# Reshaping a nanobody against a Papaver SUI1 domain protein

The target is a SUI1 domain-containing protein from Papaver, possibly one domain of the full protein.

Target sequence: MLDELNLRLSFGDDPFGEKDNFSGKRAAKSKGTYVHLRIHKRKGKRCLTTVEGLNPELNLENILKEFKKSFCCNGNVAQDKELGKVIQLQGDQRKNVLDSLVRAGVSDKEDIKIHGY

Starting nanobody, the first parent sequence, with both chains numbered sequentially as shown: QVQLVESGGGLVQAGGSLTLSCVASGRNLSNYAFGWFRQAPGKEREFVAAIIWSIGSTNYADSVKGRFTISRDDAKNTVYLQMNSLKPEETAVYYCAAVALFANVYDPEEYQYWGQGTQVTVSS

The two are predicted to dock like this:
């Protein structure tokens, strides 16, 4: 009943739970569950979209398969030492990914951050 | 490959509450989203709520937000719909349904597996 989306409570507005004078310092709050959509320039006019922060319980290979089919693009799942598994897609797919995540019920629009351009 | 059996329907007074259950059987329920839909006589099925099994994310039709709650119990392979403050216009057959992830959870035409339905009647 409670405590679920404490994401809202810990986001900037947690007057006592989050004294950053906590030893073992956690610069990133443990509850930041945003999905980040980023664009990265390549040579020429080409670009790459990365999708970070998807819930690790999701089957990212199945998600990638669906994205490649729906967006008619190439892609892969890359392992990043700091970010974990990240989906990479050819082209600027940020709007397409946002729409798909929302339509599939995986994320609310407010929990998705679009970066770049 | 997923079988769904609803229960918990019945007659309830306006303003009352009812909990529907949907027992799911099949492999890899974590690969599915589960939805509740309802169909009043002479009308099309309409979306009520959905939950993504693996991550617990929930979505609701605007008309039921704040009154209905969808949840799941991993141990019992069961999806629940708690319906509070019921209105007479919510009288309908309620269906549990399942769809592979990344389908449009709001569109009944995309759901692959359906239960037989359970009648909910809300009297004035």
């Amino acid at each position: 009943m409670l405590d679920e989306l404490n994401l809202r409570l810990s986001f900037g507005d947690d007057p006592f739970g989050e004294k950053d004078n906590f030893s073992g310092k956690r610069a990133a709050k443990s509850k930041g569950t945003y999905v980040h959509l980023r664009i990265h320039k390549r040579k020429g006019k080409r670009c790459l979209t990365t999708v970070e922060g998807l819930n690790p319980e999701l089957n990212l290979e199945n998600i990638l398969k669906e994205f490649k089919k729906s967006f008619c693009c190439n892609g892969n799942v890359a392992q990043d030492k700091e970010l974990g598994k990240v989906i990479q897609l050819q082209g600027d797919q940020r709007k397409n990914v946002l729409d798909s995540l929302v339509r599939a019920g995986v994320s609310d629009k407010e929990d998705i951050k679009i970066h770049g351009y | 490959q997923v079988q769904l059996v609803e229960s918990g329907g019945g007659l309830v007074q306006a303003g009352g509450s009812l909990t529907l259950s949907c027992v799911a059987s099949g492999r890899n329920l974590s690969n599915y989203a589960f939805g509740w839909f309802r169909q009043a006589p002479g009308k099309e099925r309409e979306f009520v709520a959905a939950i993504i099994w693996s991550i617990g994310s929930t979505n609701y039709a605007d008309s039921v937000k704040g009154r209905f709650t969808i949840s799941r119990d991993d141990a019992k392979n069961t999806v629940y719909l708690q319906m509070n403050s019921l209105k007479p216009e919510e009288t309908a057959v309620y269906y549990c349904a399942a769809v592979a992830l990344f389908a449009n959870v709001y569109d009944p035409e995309e759901y692959q597996y359906w239960g037989q339905g359970t009648q909910v009647t809300v009297s004035s």

Every structure and every outcome described here is computed, not measured, so all statements about binding are predictions.

1. Ile52 sits in CDR2 of the nanobody, where it packs against Gly105 and Val106 of the target. What happens with the mutation Ile52 to Tyr?

Result: the variant is predicted to bind much more weakly, and the parent sequence stays as it was. The model does not place the variant on the target with any confidence, so Tyr52 has no contacts that can be trusted. Tyrosine is much larger than isoleucine, and the likely problem is a lack of room beside Gly105 and Val106.

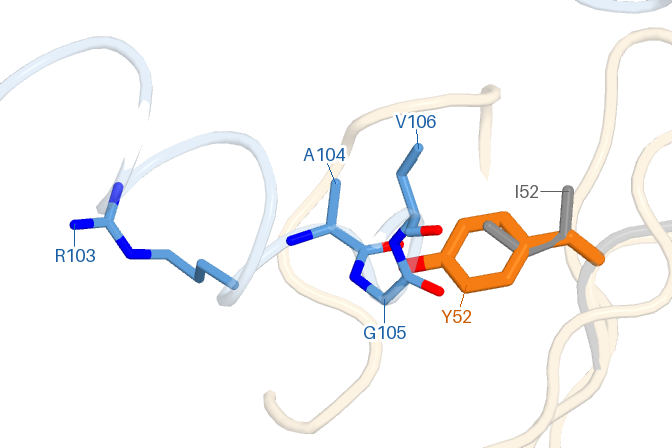
Ile52 to Tyr, laid onto the earlier design's pose, near target Arg103, Ala104, Gly105 and Val106; the old side chain is gray, the new one orange and the target's residues blue. Throughout, dashed lines are the polar contacts of just the one model drawn; the text follows the consensus of the predictions, so the two can differ.

2. Leu101, in CDR3, lies at the edge of the interface and makes only slight contact with target Leu58. Does the mutation Leu101 to Val matter?

Result: the modelled interface is essentially unchanged, and the mutation is not carried forward. Val101 touches target Leu58 as lightly as the leucine did. Exchanging one nonpolar side chain for a slightly smaller one probably costs little where there is so little contact to lose.

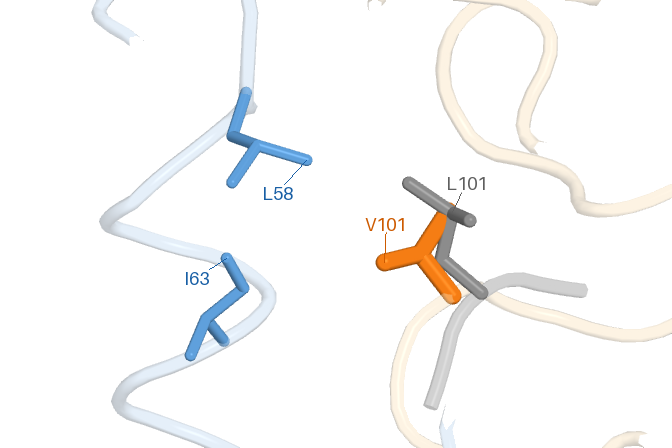
Leu101 to Val, near target Leu58 and Ile63.

3. Tyr106, also in CDR3, rests against target Arg103. Can a small polar residue take its place, through the mutation Tyr106 to Asn?

Result: the modelled interface deteriorates badly, and Tyr106 is kept. The variant has no reliable predicted pose, so its contacts cannot be compared directly. What is certain is that asparagine is smaller and has no aromatic ring, and the loss of that broad surface against Arg103 may be what hurts.

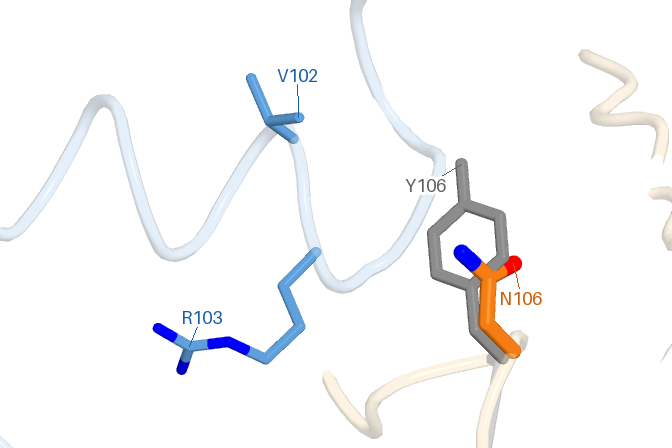
Tyr106 to Asn, laid onto the earlier design's pose, near target Val102 and Arg103.

4. Two mutations come together here: Ser54 to Ala in CDR2 and Phe102 to Asp in CDR3. Ser54 only grazes target Glu57 and Leu58, while Phe102 is packed among target Ile63, Phe67, Ser100, Leu101, Ala104 and Val106. How does the pair fare?

Result: this variant is predicted to bind much more weakly, and neither mutation is kept. Its placement on the target is too uncertain to read contacts from. A charged aspartate is a poor match for a mostly nonpolar pocket, which is a plausible cause, but the two mutations were not modelled separately.

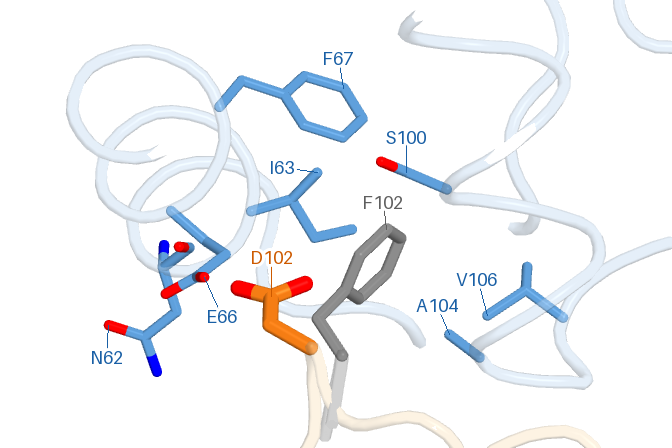
Phe102 to Asp, laid onto the earlier design's pose, near target Asn62, Ile63, Glu66, Phe67, Ser100, Ala104 and Val106.

5. Val105, in CDR3, forms a hydrogen bond between its own backbone and that of target Arg103, and its side chain packs on target Ala104. What does slightly more bulk do, in the mutation Val105 to Ile?

Result: the variant is predicted to bind more tightly, and it becomes the new parent sequence. The backbone hydrogen bond to Arg103 remains, as does the packing on Ala104, and Ile105 now reaches target Gly105 as well. The larger nonpolar side chain probably helps by covering more of the target's surface.

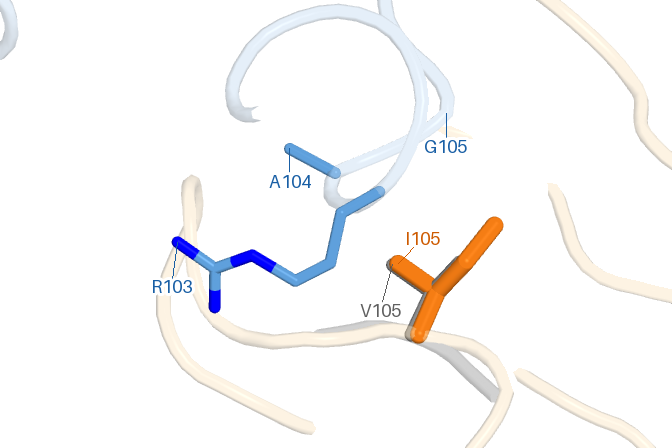
Val105 to Ile, near target Arg103, Ala104 and Gly105.

6. The same position can hold a side chain of equal size but different branching. How does the mutation Ile105 to Leu compare with the isoleucine now in the parent sequence?

Result: the modelled interface deteriorates, and Ile105 stays. Leu105 keeps the backbone hydrogen bond to target Arg103 and the packing on Ala104, but loses the contact with Gly105. Since leucine and isoleucine are equally large and both nonpolar, side-chain shape seems to matter here.

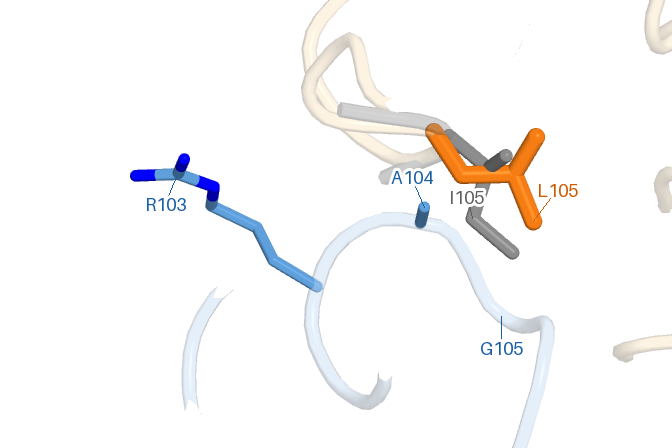
Ile105 to Leu, near target Arg103, Ala104 and Gly105.

7. Asn104, in CDR3, packs against target Arg103. What if it gains a positive charge, through the mutation Asn104 to Lys?

Result: the variant is predicted to bind much more weakly, so asparagine remains. Lys104 keeps only a faint contact with Arg103, and a new contact between the binder's Phe102 and target Glu66 does not make up for it. Lysine and arginine are both positively charged, so repulsion is the likely reason.

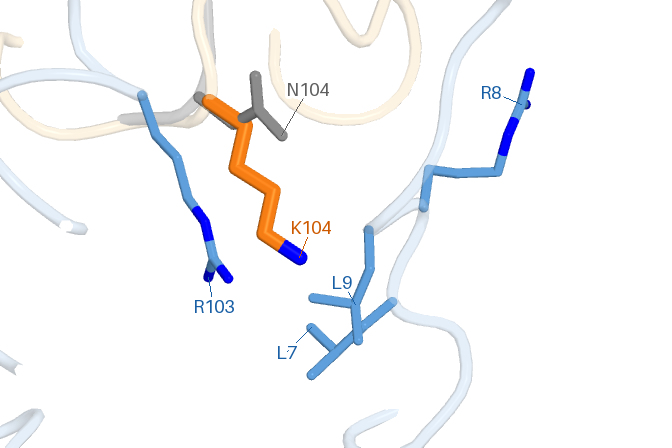
Asn104 to Lys, with the old binder laid onto the new pose, near target Leu7, Arg8, Leu9 and Arg103.

8. Ile55, in CDR2, packs on target Asn55, Glu57 and Leu58. Would a polar side chain serve there, as in the mutation Ile55 to Asn?

Result: the modelled interface deteriorates sharply, and the parent sequence keeps its isoleucine. No trustworthy placement emerges for the variant, so the fate of each contact is unknown. Asparagine is polar where isoleucine is nonpolar, and it probably gives up the packing that Ile55 supplied, notably against Leu58.

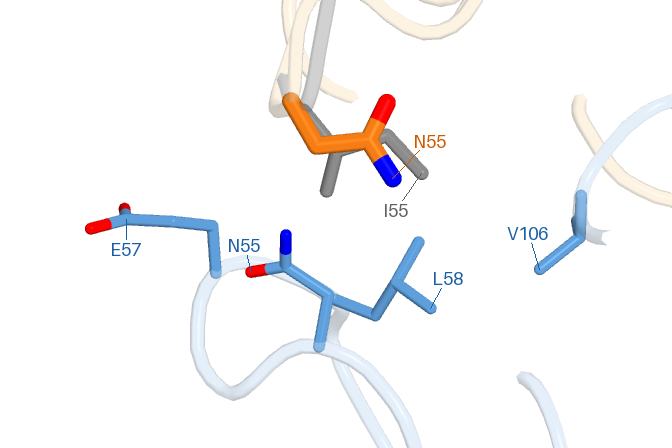
Ile55 to Asn, laid onto the earlier design's pose, near target Asn55, Glu57, Leu58 and Val106.

9. Back at Tyr106, which packs on target Arg103: can a nonpolar side chain without a ring replace it, in the mutation Tyr106 to Leu?

Result: the variant is predicted to bind more weakly, and Tyr106 stays. Leu106 holds no lasting contact with the target, although the binder's Phe102 picks up one with Glu66. Leucine is nonpolar but not aromatic, which suggests that the ring is what suits the surface of Arg103.

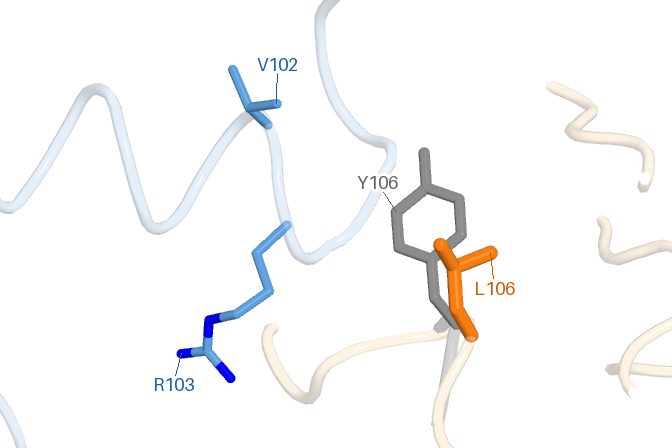
Tyr106 to Leu, near target Val102 and Arg103.

10. Two CDR3 mutations are combined next: Phe102 to Asp and Tyr106 to Asp. Phe102 fills the pocket around target Ile63, Phe67 and Leu101, and Tyr106 covers Arg103. Can two acidic residues do these jobs?

Result: the variant is predicted to bind far more weakly, and both aromatic residues are retained. The model again fails to settle on a dependable pose. Any attraction between Asp106 and the positive Arg103 is evidently not enough to rescue the pair, but the result cannot be divided between the two mutations.

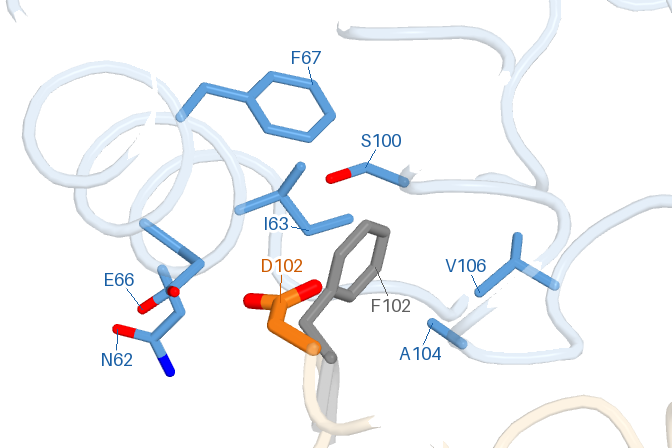
Phe102 to Asp, laid onto the earlier design's pose, near target Asn62, Ile63, Glu66, Phe67, Ser100, Ala104 and Val106.

11. Leu101 still makes only slight contact with target Leu58. What does the mutation Leu101 to Ile change?

Result: the modelled interface stays about the same, and the parent sequence keeps leucine. Ile101 does pack more fully on Leu58, yet the prediction does not shift. This edge position appears tolerant of different nonpolar side chains.

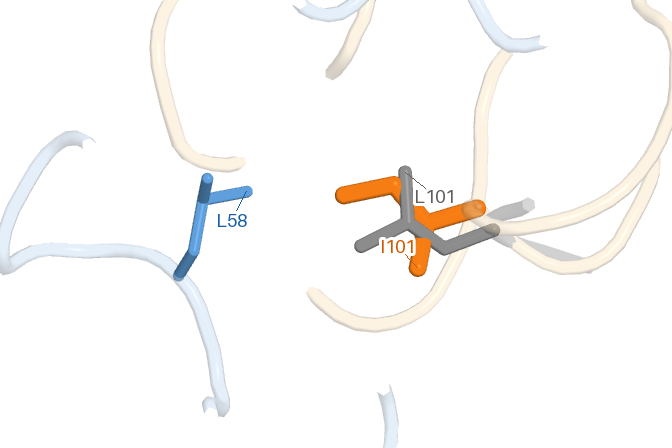
Leu101 to Ile, near target Leu58.

12. Ile52 packs on target Gly105 and Val106. What does trimming it slightly do, in the mutation Ile52 to Val?

Result: the variant is predicted to bind more tightly, and Val52 joins the parent sequence. Val52 keeps Gly105 but gives up Val106, which the binder's Ile55 now contacts instead. The side chain of Ser57 also gains a hydrogen bond to the backbone of target Gly105. The smaller valine may allow this rearrangement.

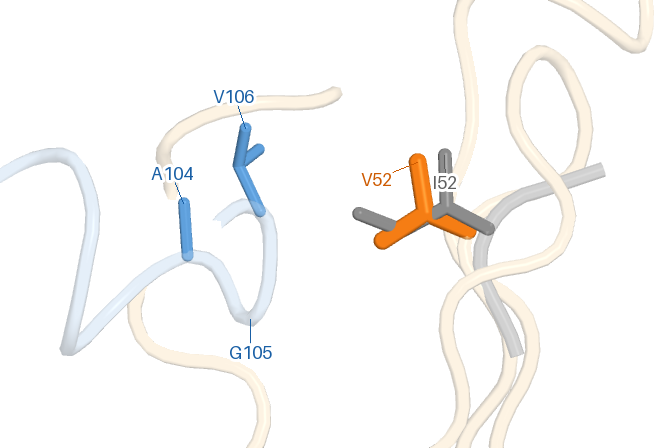
Ile52 to Val, near target Ala104, Gly105 and Val106.

13. Two neighbouring CDR3 mutations are paired: Phe102 to Met and Ala103 to Gly. Phe102 occupies the mostly nonpolar pocket, and Ala103 lightly touches target Arg103 and Ala104. Does the pair suit the site?

Result: the modelled interface improves greatly, and both mutations enter the parent sequence. Met102 keeps Ile63, Phe67, Ser100, Leu101 and Ala104, gains Glu66 and loses Val106, while Gly103 makes the same light contacts as before. Methionine is nonpolar and more flexible than phenylalanine, which may help it fit, but glycine's share is unknown.

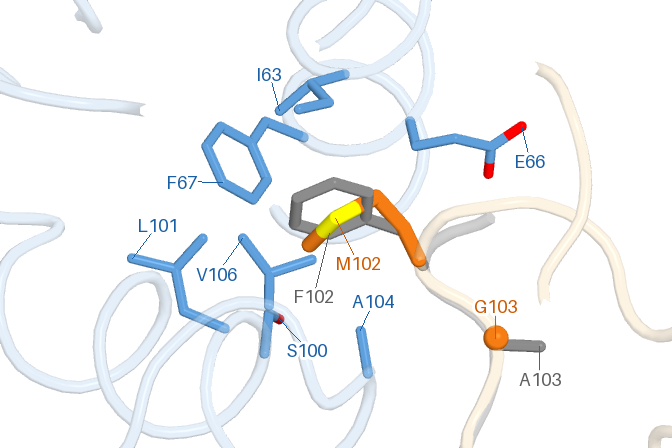
Phe102 to Met and Ala103 to Gly, with the old binder laid onto the new pose, near target Ile63, Glu66, Phe67, Ser100, Leu101, Ala104 and Val106.

14. Asn59, in CDR2, lightly touches target Gly105 and Asp108. Can a longer side chain do more, in the mutation Asn59 to Gln?

Result: predicted binding is about level with the parent sequence, which is left unchanged. Gln59 forms a hydrogen bond with Asp108, but this brings no predicted gain. The contacts alone do not show why.

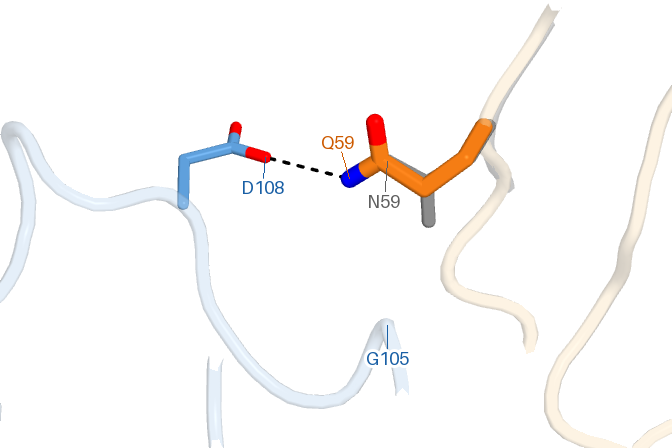
Asn59 to Gln, near target Gly105 and Asp108.

15. Here Ser54 to Leu in CDR2 is joined with Met102 to Val in CDR3. Ser54 grazes target Glu57 and Leu58, and Met102 fills the pocket. What does the combination do?

Result: the variant is predicted to bind much more weakly, and neither mutation is adopted. Leu54 packs on Glu57 and Leu58, but Ile55 loses its contacts with those same two residues. Val102 no longer reaches Ser100 or Leu101, as might be expected of a shorter side chain. Which mutation does more harm cannot be told.

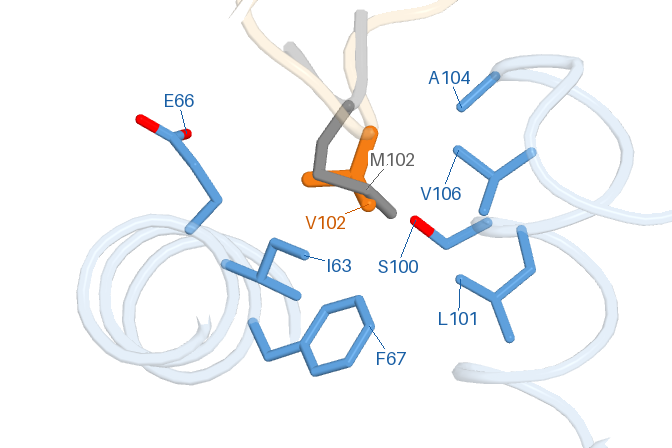
Met102 to Val, near target Ile63, Glu66, Phe67, Ser100, Leu101, Ala104 and Val106.

16. Asn104 packs on target Arg103. Does a negative charge do better there, in the mutation Asn104 to Asp?

Result: the modelled interface is practically unchanged, and asparagine stays. Asp104 still packs on Arg103 and adds a salt bridge to it, as opposite charges allow. That extra attraction may be offset by the cost of stripping water from both charges.

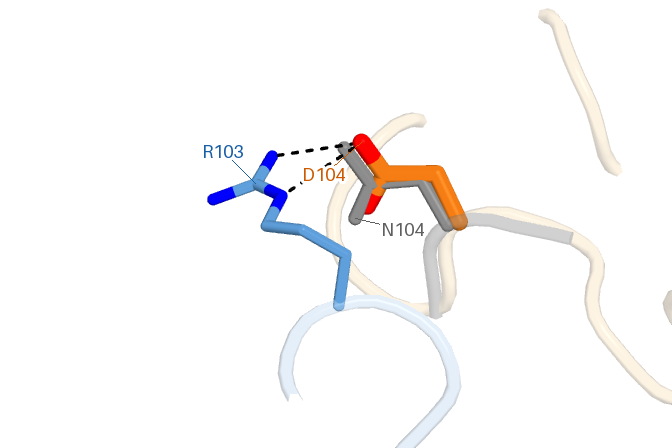
Asn104 to Asp, near target Arg103.

The best design overall carries Ile52 to Val, Phe102 to Met, Ala103 to Gly and Val105 to Ile, and is predicted to bind much more tightly than the starting nanobody.

Final sequence: QVQLVESGGGLVQAGGSLTLSCVASGRNLSNYAFGWFRQAPGKEREFVAAIVWSIGSTNYADSVKGRFTISRDDAKNTVYLQMNSLKPEETAVYYCAAVALMGNIYDPEEYQYWGQGTQVTVSS

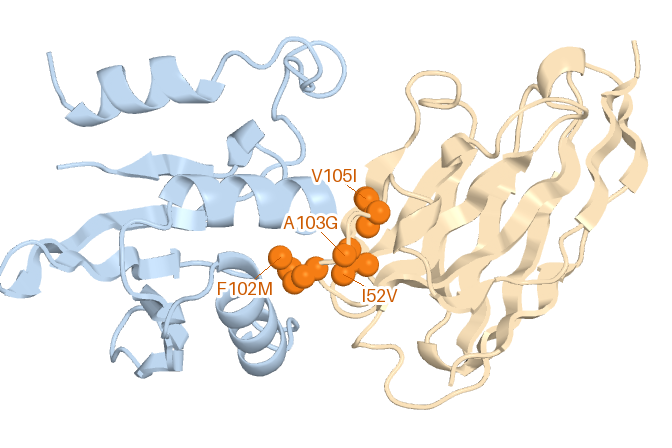
The whole final complex, with the target in pale blue, the binder in pale orange and the side chains that differ from the start as orange spheres.

What this target wants from a binder

The predictions favor a nonpolar CDR3 side chain at position 102, set among target Ile63, Glu66, Phe67, Ser100, Leu101 and Ala104. Methionine does best, though it arrived together with Gly103. Aspartate and valine both appear in much weaker variants, always alongside another mutation, so the case against them is suggestive rather than proven.

At position 105, isoleucine is favored over both valine and leucine, in each case with the backbone hydrogen bond to target Arg103 intact. Around that arginine, the predictions favor an aromatic tyrosine at 106 and a neutral or negative residue at 104. A positive charge at 104 is best avoided.

In CDR2, position 52 calls for a compact nonpolar residue against target Gly105, with valine ahead of isoleucine and tyrosine apparently too large. Position 55 favors isoleucine over polar asparagine, beside target Asn55, Glu57, Leu58 and Val106. Ser57 is worth keeping for its hydrogen bond to the backbone of Gly105, although no variant tests it.

Positions 101 and 59 look forgiving of the similar residues tried. They also carry a caution, shared by position 104: an added contact, hydrogen bond or salt bridge does not by itself bring stronger predicted binding.